Mutating a minibinder against an ArsR/SmtB family transcription factor

The target was an ArsR/SmtB family transcription factor from Candidatus Mycobacterium methanotrophicum, possibly a single domain of the full protein.

Target sequence: MVFGALANPTRRDILDMLLGGERTVVALAERFDMARANVSEHLKVLRDCGLVAEDKHGRFRYYRVNLGPLQEISAWLTPHERYWRGRLTALGEVLDNISEQKETPS

The starting design was a 78-residue minibinder: SPPSEKELAGVLLLIYILASAVNKYIKENGGDPEKLRKAYAALKELSREFLVERGFPEEVVDQVIAILDDMEEERLAQ

Backbone model:
């Protein structure tokens, strides 16, 4: 299921690429130096578990991150928005402190 | 009610997006292994709290943390 789909590092790399924008199979195969058939198999696994969607634009098929599952969790995040915003802000502060922890190195 | 498969996929996608952002941020800021470990520790803590609060069973939480562990180790090897 979805855990099996994300346990594979190649599929995670493909998903990471798609987070940056939609891609064709040709573009993905070139980027990862993989046969198109292998990329298509990975995309099928990601599509079957709901993480990736396919769109057709003319004669080309583009793959993108599927936003539907995010909309599902948005429905239960909204009643507790202040709570979750606070937790995400705390993560952002950790990331900022990593780069700015020594604001006075003198 | 218990979380659905679509909700699980949504949470995993969200957590993965956050991990991708952490990876990019650390890479752009020198790729320091100690900073990477601290960032992943914070992400794992956030992820655990997020999953527990929604009501995911401990088994699912452990699987998500294992994926984050794998991602962290992959980045540390780079």
């Amino acid at each position: 299921m979805v855990f099996g789909a994300l346990a594979n590092p190649t599929r995670r790399d493909i998903l990471d690429m798609l987070l940056g924008g939609e891609r064709t199979v040709v573009a993905l195969a070139e980027r990862f130096d993989m046969a198109r058939a292998n990329v298509s198999e990975h995309l099928k696994v990601l599509r079957d578990c709901g993480l990736v969607a396919e769109d057709k634009h003319g004669r080309f098929r583009y793959y993108r991150v599927n936003l539907g599952p995010l909309q599902e969790i948005s429905a239960w995040l909204t009643p507790h928005e202040r709570y979750w915003r606070g937790r995400l802000t705390a993560l952002g502060e950790v990331l900022d402190n990593i780069s700015e922890q020594k604001e006075t190195p003198s | 009610s218990p979380p659905s498969e679509k909700e699980l996929a949504g949470v995993l996608l969200l957590i993965y997006i956050l991990a991708s952002a952490v990876n990019k941020y650390i890479k752009e800021n020198g790729g320091d292994p100690e900073k990477l470990r601290k960032a992943y520790a914070a992400l794992k803590e956030l992820s655990r709290e997020f999953l527990v609060e929604r009501g995911f069973p401990e088994e699912v939480v452990d699987q998500v943390i294992a994926i984050l562990d794998d991602m962290e180790e992959e980045r540390l090897a780079q």

The site was mostly helical and rich in nonpolar side chains. Binder helix 1 ran across it, meeting target residues that included L15, L19, L70, I73 and L95. Helix 2 lay against the target's W76, W84 and R87, and helix 3 against its F3, L6 and R12. All structures and outcomes described here were computed predictions, untested by experiment. Each candidate was made from the working design, meaning the best design up to that point, and compared with it.

The first candidate was E5→P in binder helix 1, where the glutamate only grazed the target's M1. Carrying this mutation, the binder formed a predicted interaction about as strong as that of the starting design. The proline made no lasting contact with the target, and there was probably little at this position to lose. E5 was retained.

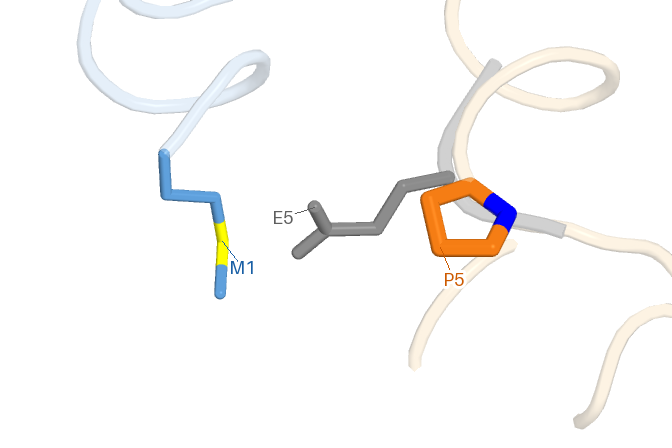
Binder mutation E5→P beside target M1, with the old side chain in gray, the new one in orange and the target residue in blue. These views use one predicted model apiece and draw its polar contacts as dashes; the description keeps to bonds found in a majority of the models.

In helix 2, L46→M replaced a leucine that rested against the target's R87. The candidate's predicted standing was level with the working design. The methionine could not be placed reliably, so its contacts offered no explanation, and the leucine stayed.

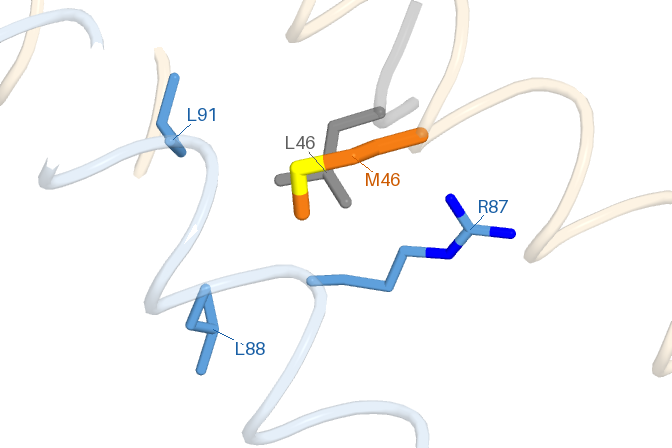
Binder mutation L46→M with target R87, L88 and L91.

E49→D shortened a helix 2 glutamate that formed a salt bridge with the target's R87. Modelled in complex with the target, this variant seemed no different as a binder. Aspartate kept the salt bridge, although binder A42 lost contact with target V94. The shorter acid apparently still brought its charge close enough to the arginine. The mutation was not carried forward.

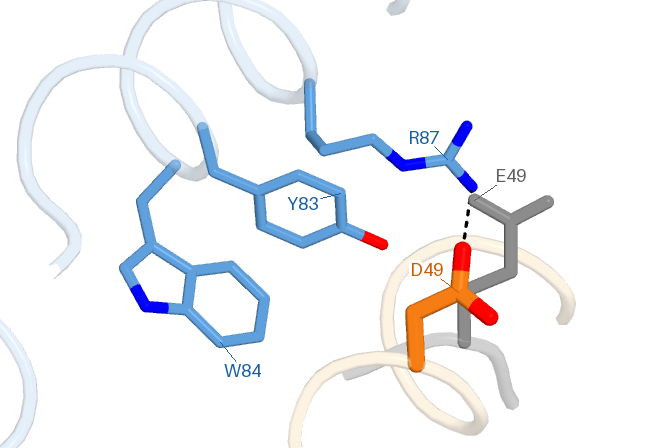
Binder mutation E49→D with target Y83, W84 and R87.

R54→I, also in helix 2, replaced an arginine lying against the target's W76. When this change was made, predicted binding stayed about where it had been. Isoleucine also lay against W76, while binder F56 gained contact with that ring and binder L14 with target L70. In this setting, either side chain seemed able to supply a hydrocarbon surface for the tryptophan. R54 remained.

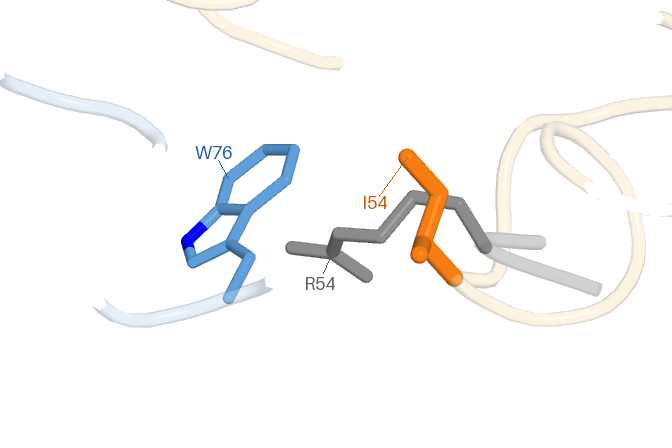
Binder mutation R54→I beside target W76.

In helix 3, Q63→E put a charge on a residue that touched the target's F3. The binder bearing it was predicted to perform like the working design. The glutamate's placement was too uncertain to say whether the F3 contact survived, and the glutamine was kept.

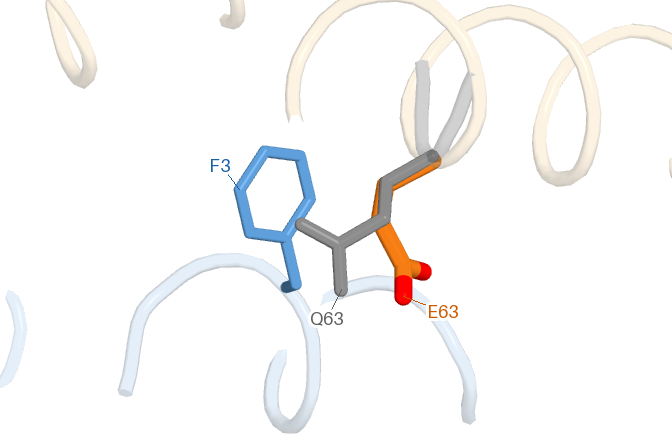
Binder mutation Q63→E near target F3, with the variant laid onto the earlier design's pose.

F50→L removed a helix 2 aromatic ring that sat against the target's L77 and W84. With leucine there, the binder formed a stronger predicted interaction than the working design did. L50 kept the contact with target W84 and met W76 in place of L77. Binder L46 also reached W84, and binder R75 formed a salt bridge with target D16. The smaller side chain may have fitted better between the two tryptophans, letting its neighbour settle against the target as well. F50→L entered the working design.

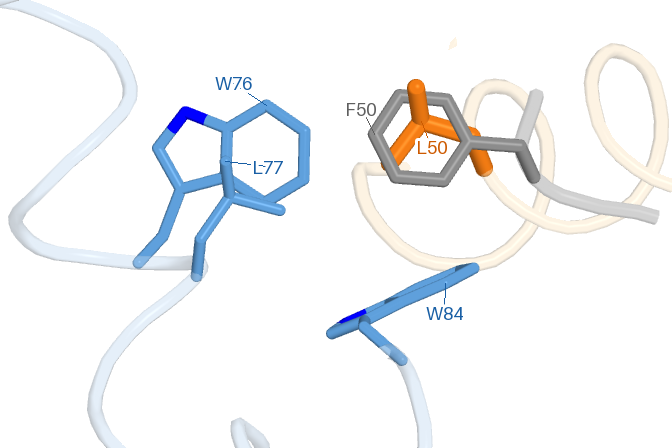
Binder mutation F50→L with target W76, L77 and W84.

L13→E introduced an acid in helix 1, where the leucine nestled against the target's V65 and L70. In the predictions, this candidate fell far below the working design. No dependable placement emerged for the glutamate, so the reason had to be inferred from the leucine's surroundings. Burying a carboxylate among nonpolar side chains strips away its water without supplying a polar partner, which was the likely cost here. The mutation was discarded.

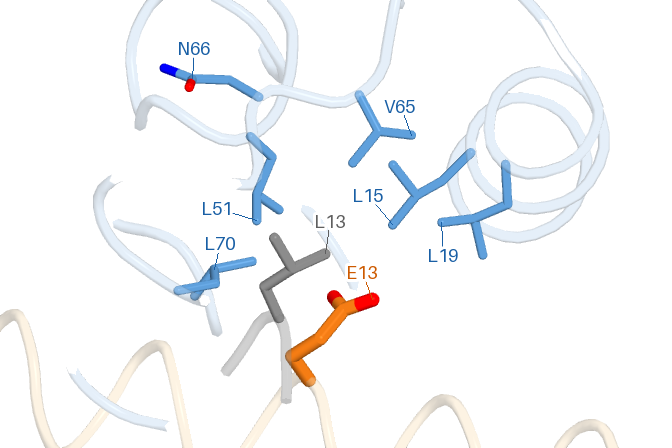
Binder mutation L13→E with target L15, L19, L51, V65, N66 and L70.

K6→R exchanged one basic residue for another early in helix 1, where the lysine leaned on the target's E72. The modelled variant appeared to bind about as well as the working design. Arginine touched target G68, P69 and E72 and formed a salt bridge with E72. Elsewhere, binder K38 met target I98, but the bridge from binder R75 to target D16 disappeared. The gains and the loss may have cancelled, or the new ion pair may have been worth little in competition with water. K6 stayed.

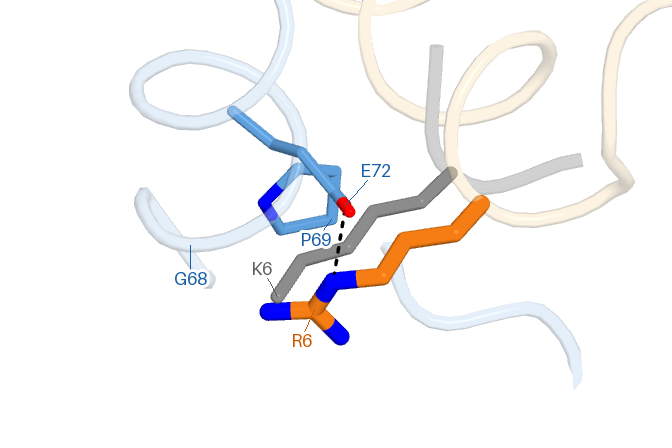
Binder mutation K6→R with target G68, P69 and E72.

R54→I was tried again, now alongside L50, with the arginine still lying against the target's W76. When the change was made in this background, predicted binding went down. Isoleucine held on to W76 and binder I26 gained target I98, but binder V11 lost W76 and the bridge from binder R75 to target D16 was gone. The same mutation had been neutral alongside F50. Since binder positions 50 and 54 now shared the tryptophan, one plausible reading was that the packing around L50 accommodated a branched neighbour less readily. The arginine was kept.

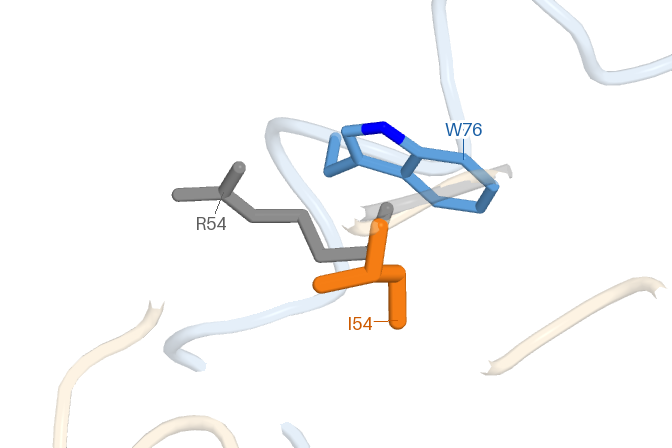
Binder mutation R54→I next to target W76.

Y25→W enlarged a helix 1 ring that lay on the target's L95 and hydrogen-bonded to both the L95 backbone and target D96. The binder bearing tryptophan performed much like the working design in the predictions. The new ring contacted target L95 and S99 without those hydrogen bonds. Binder E45 gained a salt bridge to target R87, while other contacts lapsed, including those of binder Y16 and R75 that had made polar links to target D16. The broader ring perhaps made up for the lost bonds. Y25 was retained.

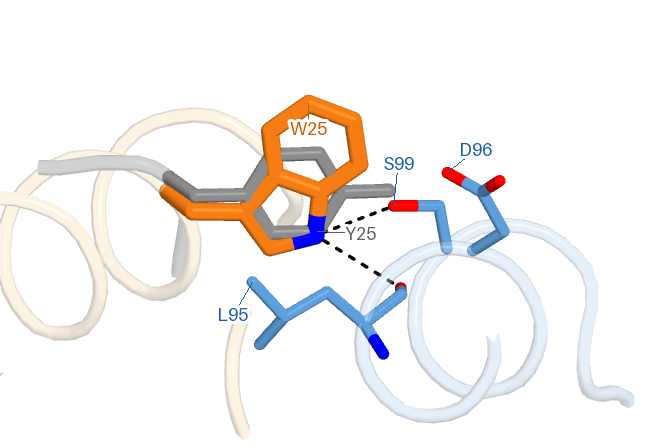
Binder mutation Y25→W with target L95, D96 and S99.

I67→L moved the branch point of a helix 3 side chain that, in the working design, touched the target's F3. Carrying this mutation, the binder was predicted to engage the target more strongly than the working design. Leucine lay against target L6 instead, and binder E53 gained contact with target W76. Binder E7 and V11 lost their contacts with W76, and binder R75 its bridge to target D16. Leucine's shape may have suited this nonpolar patch better, and it generally favors a helix more than isoleucine does. I67→L joined F50→L in the working design.

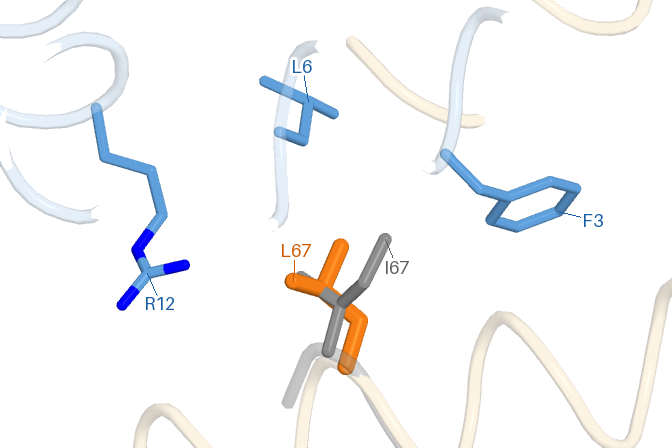
Binder mutation I67→L with target F3, L6 and R12.

L8→M altered a helix 1 leucine that also rested on the target's F3. Its computed standing was below that of the working design. Methionine still reached F3, but binder K6, E49 and E53 lost their contacts with target G68, W84 and W76, respectively. The longer, more flexible chain may have shifted how the whole binder sat on the target. The leucine stayed.

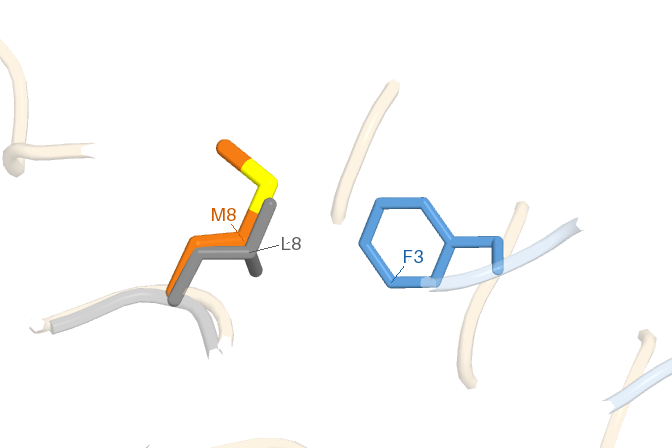
Binder mutation L8→M beside target F3.

E49→F replaced the helix 2 glutamate, which by then hydrogen-bonded to the target's Y83 and lay against W84 and R87, besides forming the salt bridge to R87. Modelled with the target, the variant seemed a weaker binder than the working design. Phenylalanine contacted target H80 and Y83 but could make neither polar interaction, and packing elsewhere showed both gains and losses. Because aspartate had kept the bridge at no apparent cost, the negative charge facing R87 was probably what mattered most here. The mutation was dropped.

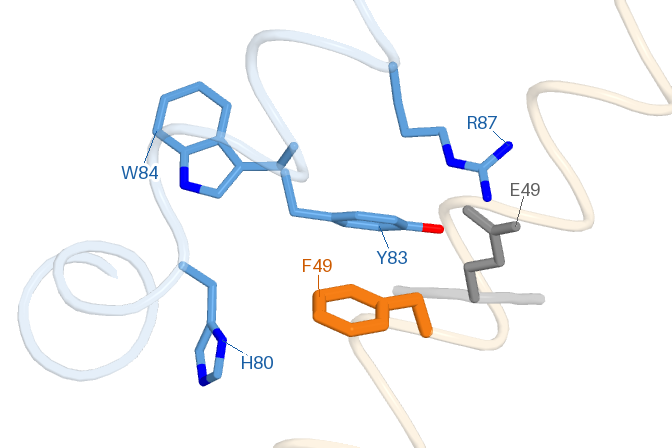
Binder mutation E49→F with target H80, Y83, W84 and R87.

V60→T swapped a methyl group for a hydroxyl on a helix 3 valine that touched the target's F3. With this change, expected binding held steady. Threonine kept the F3 contact, presumably because it is so close to valine in shape. Binder E7 and V11 regained target W76 and binder V22 met target L95, while binder K6 lost target G68 and binder E53 lost W76. The working design kept V60.

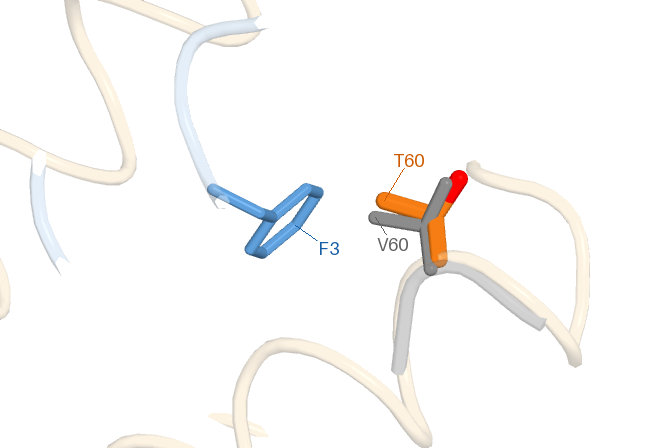
Binder mutation V60→T beside target F3.

V64→T made the same exchange one turn along helix 3, at another valine touching the target's F3. This candidate stood far above the working design in the predictions. Threonine still lay against F3, and the only new contact was between binder V22 and target L95. That contact had also appeared with V60→T, to no net benefit, so the contacts did not explain the large gain. V64→T was carried forward with F50→L and I67→L.

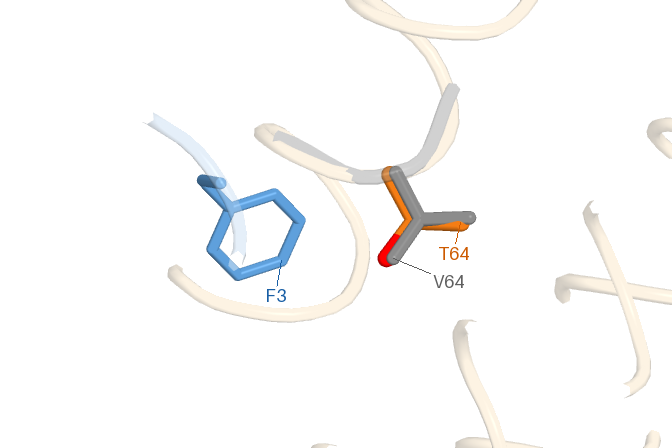
Binder mutation V64→T beside target F3.

Q63→E was then tested next to the new T64, with the glutamine still in contact with the target's F3. In the modelled complex, the variant seemed to bind no differently from the working design. This time the glutamate could be placed, and it too lay against F3. Two neutral results suggested that amide and acid served about equally well here. Q63 remained.

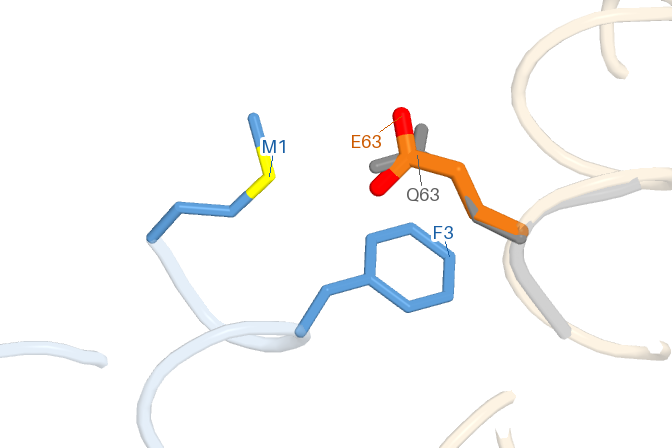
Binder mutation Q63→E with target M1 and F3.

Y16→M replaced a helix 1 tyrosine that touched the target's R12, L15, D16 and L19 and hydrogen-bonded to D16 and the R12 backbone. The binder bearing methionine was predicted to outperform the working design. M16 itself contacted only target L15, but binder L12 gained target L6, and binder L13 gained target L15 and L51. Removing the bulky ring may have let helix 1 settle more closely into the nonpolar surface, outweighing the lost hydrogen bonds. Y16→M was adopted.

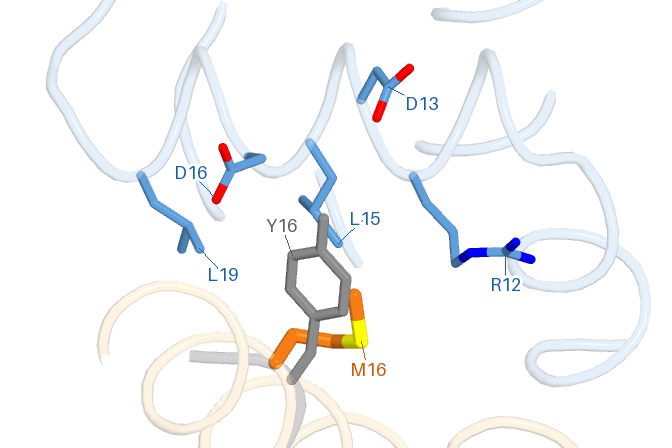
Binder mutation Y16→M with target R12, D13, L15, D16 and L19.

The best design overall combined Y16→M, F50→L, V64→T and I67→L. It was predicted to bind far better than the starting design, and its interface was modelled with confidence.

Final sequence: SPPSEKELAGVLLLIMILASAVNKYIKENGGDPEKLRKAYAALKELSRELLVERGFPEEVVDQTIALLDDMEEERLAQ

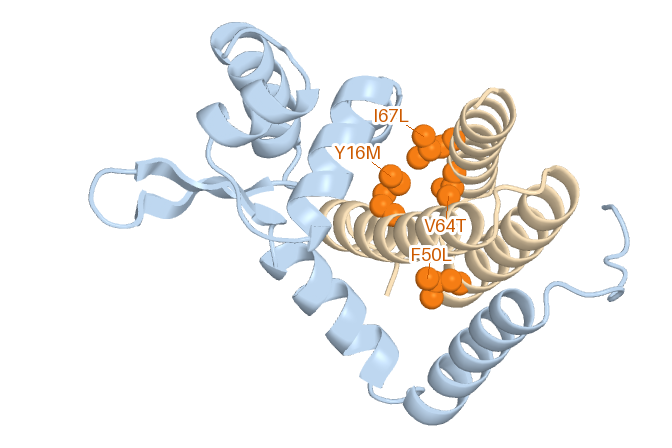
The whole final complex, with the target in pale blue, the binder in pale orange and the side chains that differ from the start as orange spheres.

For this target, the predictions favored a closely fitting, largely aliphatic face on binder helix 1. Binder L8 and L12 covered the patch around target F3, and binder L13 sat among target L15, L51, V65 and L70. Methionine was preferred to tyrosine at binder position 16, whereas leucine was preferred to methionine at position 8. At position 25, either tyrosine or tryptophan served against target L95.

On binder helix 2, the predictions favored leucine over phenylalanine at position 50, against target W76 and W84, and an acid at position 49 facing target R87. On helix 3, they favored leucine at position 67 against target L6 and, strongly though without an evident reason, threonine at position 64 against target F3. The final model also retained polar links from binder S20 to target D16 and from binder E74 to target R12, though neither was tested by mutation.

The change most disfavored by the predictions was an acid at binder position 13. They also weighed against trading the acid at position 49 for an aromatic ring, and against isoleucine at position 54 once L50 was present. The substitutions tried at binder positions 5, 6, 46, 60 and 63 made little predicted difference.